Fitting a minibinder to YqeC

A phenylalanine sits on a loop at the heart of this site, next to a proline, with a second loop nearby and helices on either side. The target is the putative selenium-dependent hydroxylase accessory protein YqeC from Oscillospiraceae. None of these binders has been made or tested, so structures and binding effects alike are predictions.

Target sequence: MVCFCRALSIQPGITTVIGSGGKSSLLFRLGRELPGMVILCTTTKIFPIGRTLCNPEEEEVRQALKRWGTVCIGTDSPNGKLGPPRQPISLLKELADYVIVEGDGAAGLPLKAHAPHEPVIPSECGQVIQVVGFSGIGQTVRDAAHRPERYAQLAGANLEDAVTPQMAAAVISREGLCGQVLINQVDEPSQQAEELASLLKVPAVMGSLKKGWTSCLF

Starting minibinder: FKWEEEVKDPMDKKAFKLIKKAAIKSAEQGQYEEVFKWLKEEQEFLPEYSIFPELIEYIEKLKKQ

The 65-residue binder meets that phenylalanine, target Phe47, with its second and third helices. Each trial mutates the parent, the best design so far, which is replaced only by an improvement.

The predicted affinity conferred by Lys25Val with Gln31Tyr roughly equals the parent's. On helix 2, valine keeps lysine's contact with target Gly80 and adds Asn79. Loop residue 31 hardly reached the target as glutamine and finds no lasting partner as tyrosine.

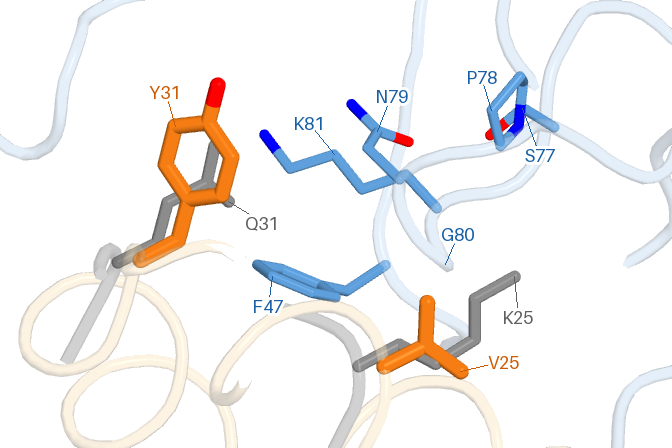
Lys25Val and Gln31Tyr near target Phe47, Asn79 and Gly80, with old side chains gray, new ones orange and target residues blue. The close-ups each come from a single predicted structure, whose polar contacts are dashed; the text goes by what most predictions agree on, which may be fewer bonds.

The binder bearing Asp12Glu and Phe45Met is predicted to stick about as well as the parent. Glu12 preserves the salt bridge to target Arg51 but drops the hydrogen bond to Trp68. On helix 3, Met45 still rests on target Phe28 but leaves Arg29.

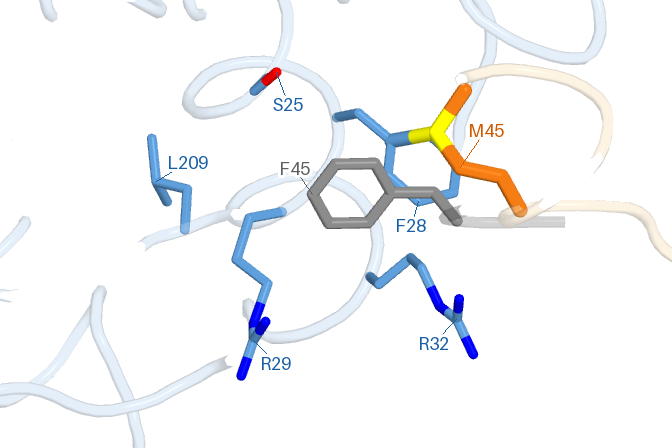
Phe45Met beside target Phe28, Arg29 and Arg32.

What Ala15Ser with Trp38Phe produces is tighter predicted binding, and both are kept. Alanine lay against target Arg51; serine hydrogen-bonds to the Thr52 backbone, plausibly satisfying a polar group on that strand. Phe38, on helix 3, still covers target Phe47 and Pro48, though without tryptophan's hydrogen bond to the Pro48 backbone. Either mutation could be responsible.

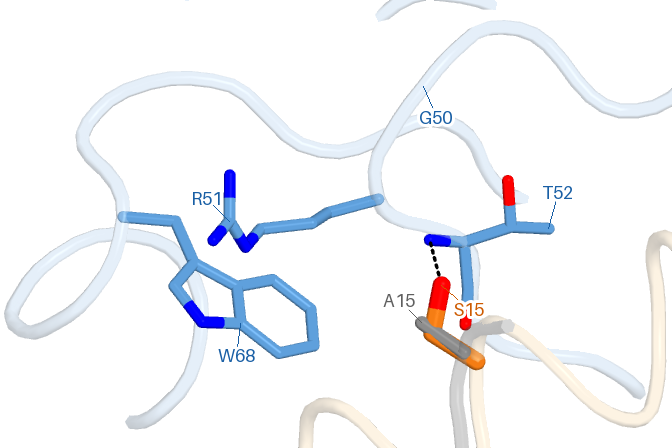
Ala15Ser beside target Arg51, Thr52 and Trp68.

The computed affinity with Met11Phe and Val35Gln trails the parent's. Phe11 keeps methionine's contacts with target Ala64, Arg67 and Trp68 and adds Gln63, but Gln35 only grazes Phe47, where valine packed. Removing a nonpolar neighbour of that ring may be the cost.

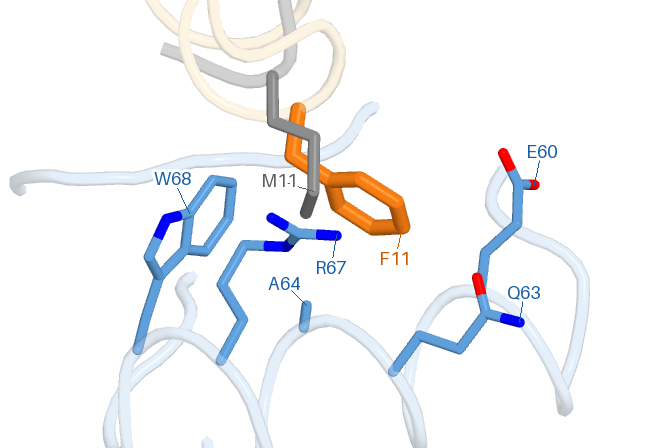
Met11Phe against target Gln63, Ala64, Arg67 and Trp68.

Leu18Ile gives a binder expected to hold on better than the parent, and is carried forward. Both isomers lie on the target strand at Thr52, Leu53 and Cys54, so their contacts offer no explanation. The beta-branched shape may simply seat helix 2 better.

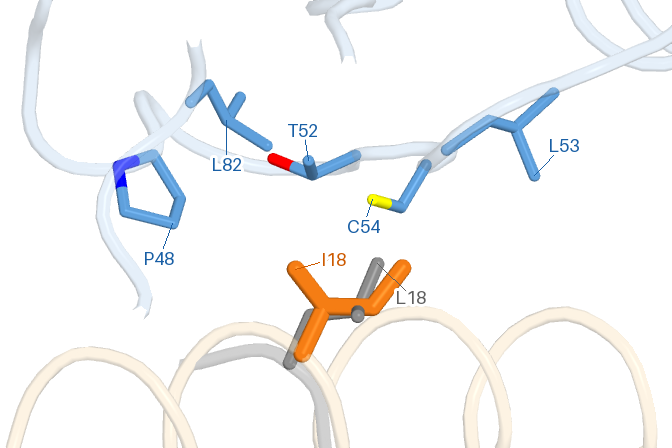
Leu18Ile over target Thr52, Leu53 and Cys54.

Phe38Met with Glu41Thr leaves modelled binding essentially unaltered. Methionine stays on target Phe47 and trades Pro48 for Ser24. The shorter Thr41 retains only target Phe28, giving up glutamate's hydrogen bonds to Ser25, which therefore look dispensable in this pairing.

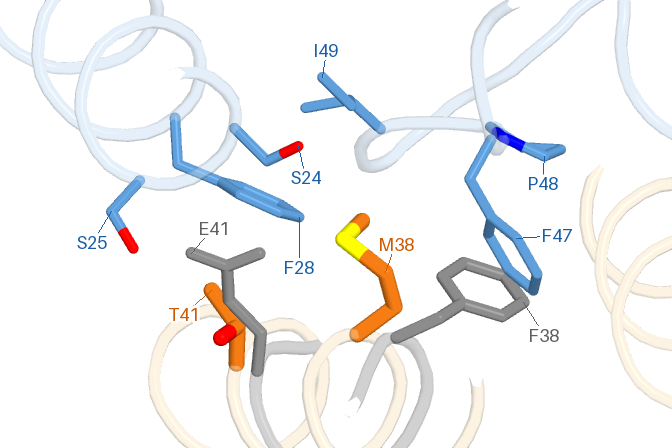
Phe38Met and Glu41Thr near target Ser24, Ser25, Phe28 and Phe47.

The affinity predicted for Ala22Ile with Lys25Ser is level with the parent's. Isoleucine extends from target Pro48 to Phe47, Gly80 and Leu82, while serine all but loses lysine's hold on Asn79 and Gly80. Binder Lys21 also loses its salt bridge to target Asp76, so gains and losses may cancel.

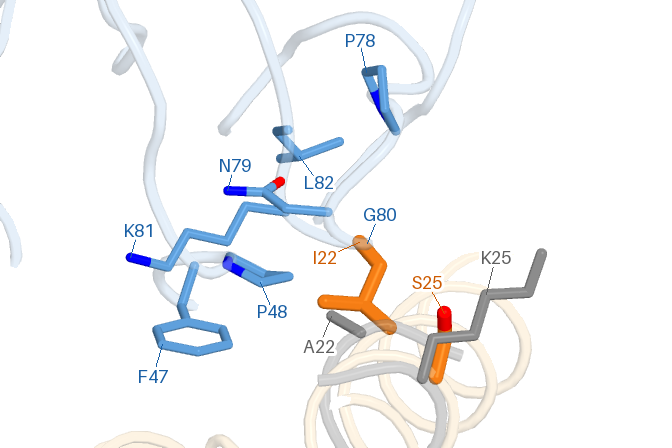
Ala22Ile and Lys25Ser near target Phe47, Pro48, Gly80 and Leu82.

The binder carrying Val35Tyr and Phe38Tyr is predicted to stick far worse than the parent. Tyr35 spreads from target Phe47 onto Pro48, while Tyr38 leaves both for Ile49 and a hydrogen bond to Ser24. Two large rings one helical turn apart probably crowd this patch.

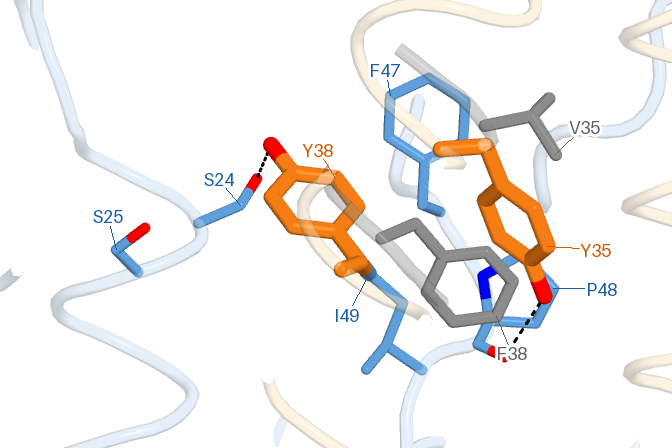
Val35Tyr and Phe38Tyr near target Ser24, Phe47, Pro48 and Ile49, with the old binder laid onto the new pose.

Ser26Gly produces little change in computed binding. Serine, on helix 2, touched target Phe47 and hydrogen-bonded to the Asn79 backbone; glycine merely brushes Asn79. Those bonds apparently contribute little overall.

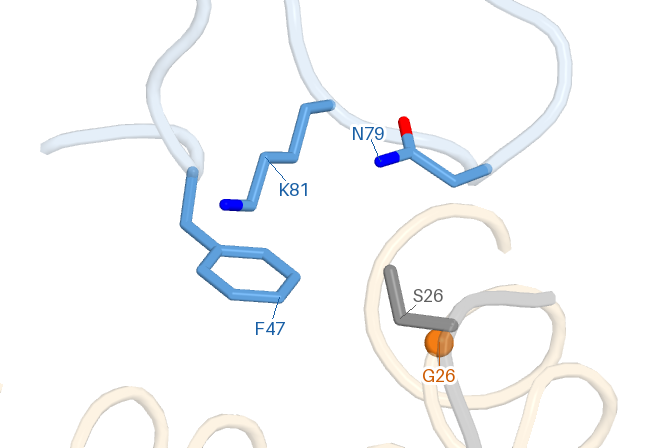
Ser26Gly near target Phe47, Asn79 and Lys81.

The predicted affinity conferred by Ala22Val with Phe45Gln exceeds the parent's, and both join the design. Valine adds target Phe47 and Leu82 to alanine's contact with Pro48, filling a nonpolar corner. Gln45 gives up the ring's packing on target Ser25 and Arg29, but keeps Phe28 and hydrogen-bonds to Arg32 through its side chain. The credit cannot be divided, particularly as Ile22 made similar contacts in a neutral trial.

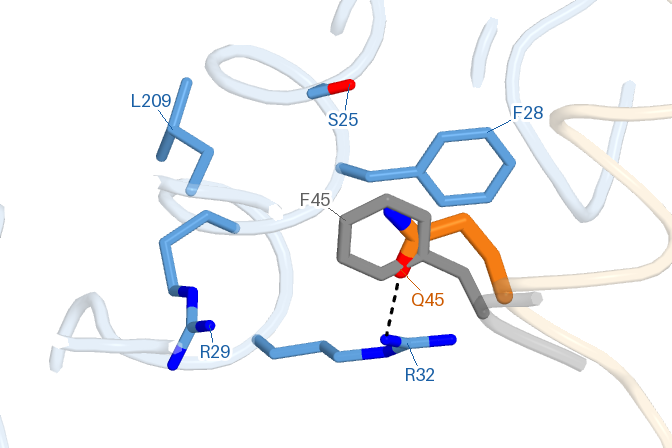
Phe45Gln beside target Phe28, Arg29 and Arg32.

With Lys14Glu, the binder is expected to stick about as well as the parent. The charge reversal on helix 2 removes the salt bridge to target Glu60 and puts nothing in its place. Water probably competes well for this peripheral ion pair.

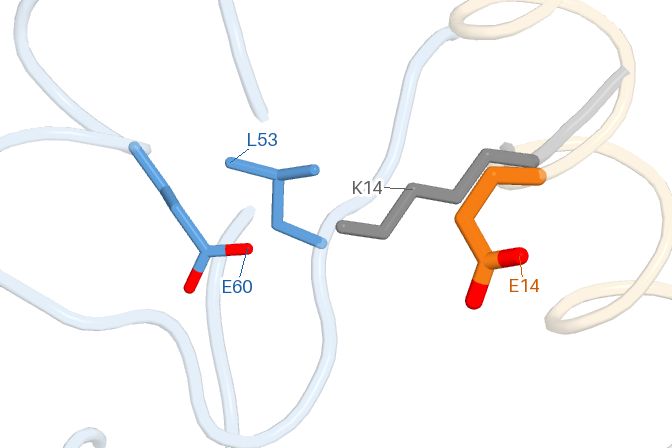
Lys14Glu near target Leu53 and Glu60.

What Phe38Leu with Leu46Ile produces is much weaker predicted binding. Leu38 keeps target Phe47 but not Pro48, and binder Ser26 and Glu34 also stop packing on Phe47. Loop residue 46 moves from skimming target Gly50 and Arg51 to resting on Phe28. Losing Pro48 is unlikely to be the whole story, since Met38 lost it too.

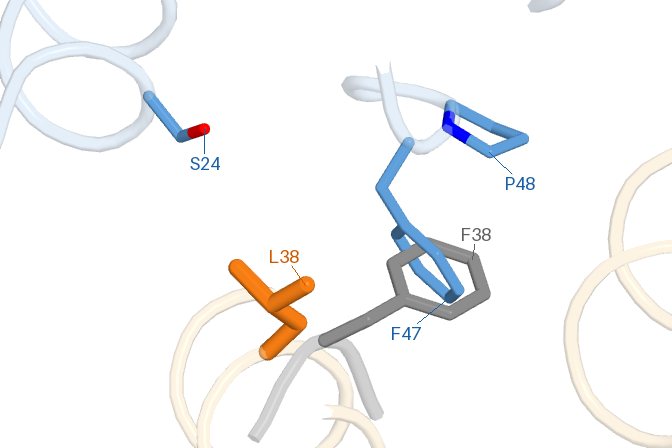
Phe38Leu beside target Ser24, Phe47 and Pro48.

The modelled affinity with Ser15Tyr and Glu42Met falls far below the parent's. Tyrosine gives up target Trp68 and the Thr52 backbone bond, bonding instead to the Gly50 backbone. That was the partner of Glu42 on helix 3, and Met42 lacks this bond and scarcely meets target Phe28. Binder residues 11, 12 and 14 also shed contacts, suggesting that the ring displaces the start of helix 2.

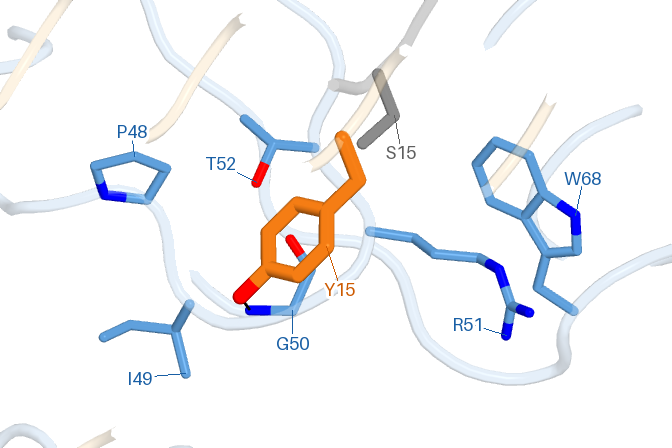
Ser15Tyr near target Gly50, Arg51, Thr52 and Trp68.

The binder bearing Ser15Glu and Lys37His is predicted to hold far less well than the parent. Glu15 keeps a backbone bond to target Thr52 and gains a salt bridge to Arg51, yet leaves Trp68. On helix 3, His37 loses lysine's bond to the target Gly108 backbone. As with Tyr15, binder Met11 lets go of target Ala64 and binder Asp12 of Trp68, hinting that position 15 has little room.

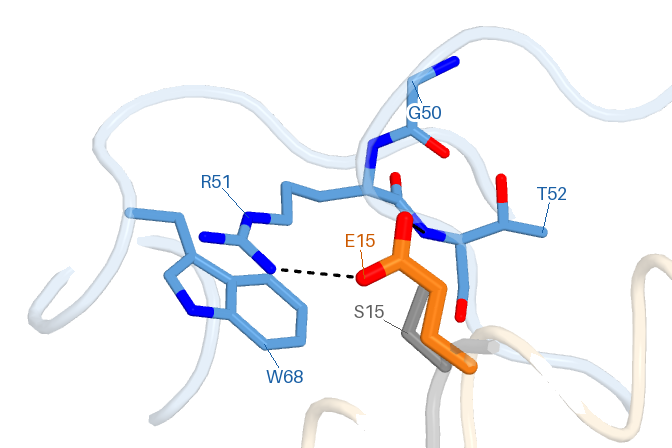
Ser15Glu near target Arg51, Thr52 and Trp68.

Asp9Thr with Leu46Ile yields weaker computed binding. In the loop before helix 2, neutral threonine cannot maintain aspartate's salt bridge to target Arg67. Ile46, like leucine, only skims target Gly50 and Arg51, but neighbouring Gln45 loses its bond to target Arg32. Either change could matter.

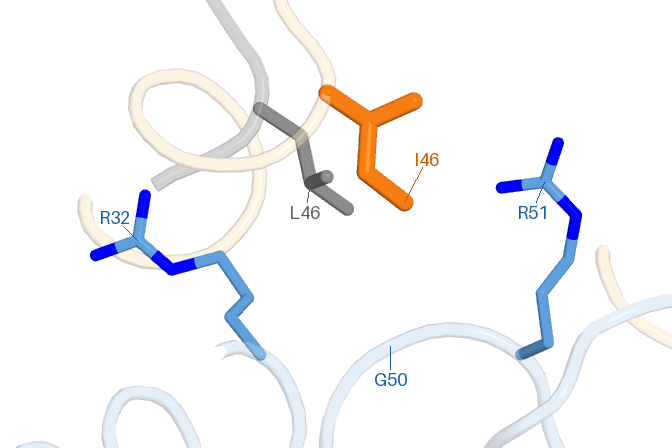
Leu46Ile near target Arg32, Gly50 and Arg51.

The expected affinity with Ile18Tyr and Phe38Ile trails the parent's. Tyrosine leaves target Leu53 and reaches Pro48 and Leu82, apparently displacing binder Val22 from the latter. Ile38 touches target Phe47 alone, covering less of the loop than the ring did.

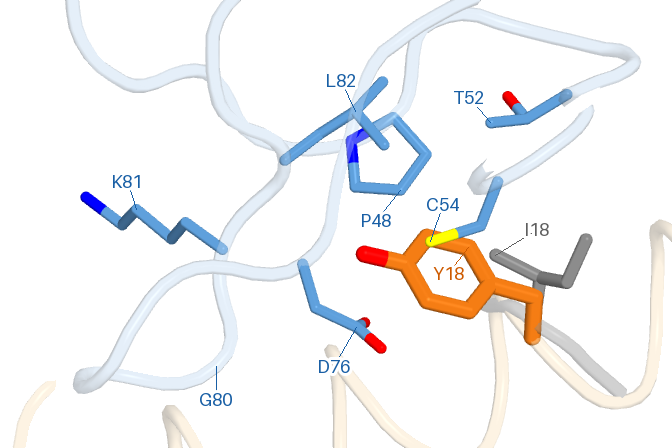
Ile18Tyr among target Pro48, Thr52, Cys54 and Leu82.

A binder with Ile19Glu and Glu42Ile is predicted to stick worse than the parent. Residue 19, on helix 2, still meets target Pro48, but now sets a charge against a nonpolar ring. Ile42 keeps target Phe28 but cannot hydrogen-bond to the Gly50 backbone. Both look like poorer chemical matches.

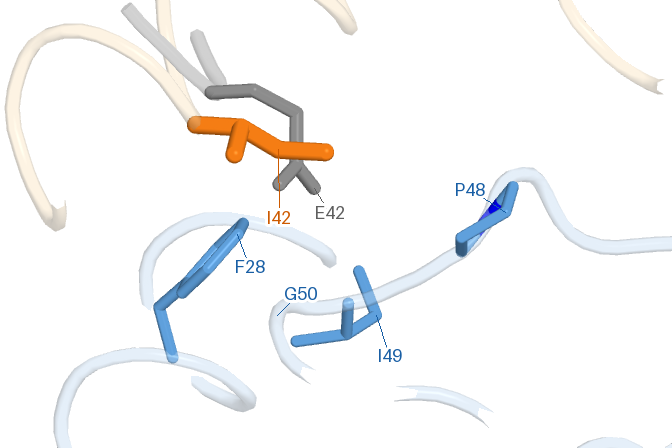
Glu42Ile near target Phe28 and Gly50.

What Met11Gln with Gln29Asn produces is practically unaltered predicted binding. Gln11 stays on target Arg67 and Trp68 while losing Ala64, and the shorter Asn29, at the far end of helix 2, slackens its contact with target Asn79. Both ends seem tolerant.

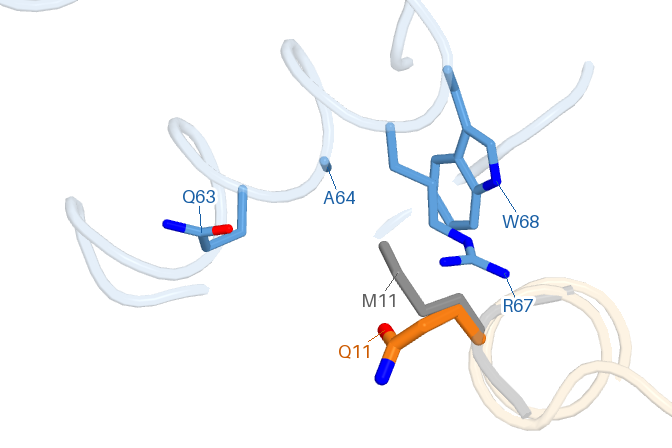
Met11Gln beside target Ala64, Arg67 and Trp68.

The best design overall carries Ala15Ser, Leu18Ile, Ala22Val, Trp38Phe and Phe45Gln. It is predicted to bind far better than the starting design, with a confidently modelled interface.

Final sequence: FKWEEEVKDPMDKKSFKIIKKVAIKSAEQGQYEEVFKFLKEEQEQLPEYSIFPELIEYIEKLKKQ

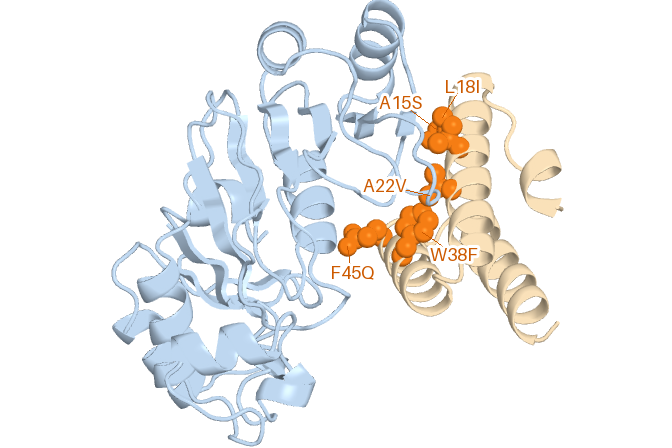
The final complex, with the target pale blue, the binder pale orange and side chains that differ from the start as orange spheres.

For this target, the predictions favor a snug nonpolar cover over Phe47 and Pro48, built from binder Ile19, Val22, Val35 and Phe38. Along the target strand, they favor isoleucine at binder position 18, the only gain isolated by a single mutation, and a small hydrogen-bonding serine at 15. Around this core, the preferred designs have Glu42 bonding to the target Gly50 backbone, Gln45 to Arg32 and Lys37 to the Gly108 backbone, with acids at 9 and 12 facing target Arg67 and Arg51. Binder positions 14 and 26 are forgiving, as 11, 25, 29, 31 and 41 appear to be.

The warnings all come from paired mutations, so they are tentative. The predictions disfavor larger residues at binder position 15, tyrosine at 18, tyrosines together at 35 and 38, branched aliphatics at 38, isoleucine at 46, glutamate at 19 or glutamine at 35, and nonpolar replacements for Glu42.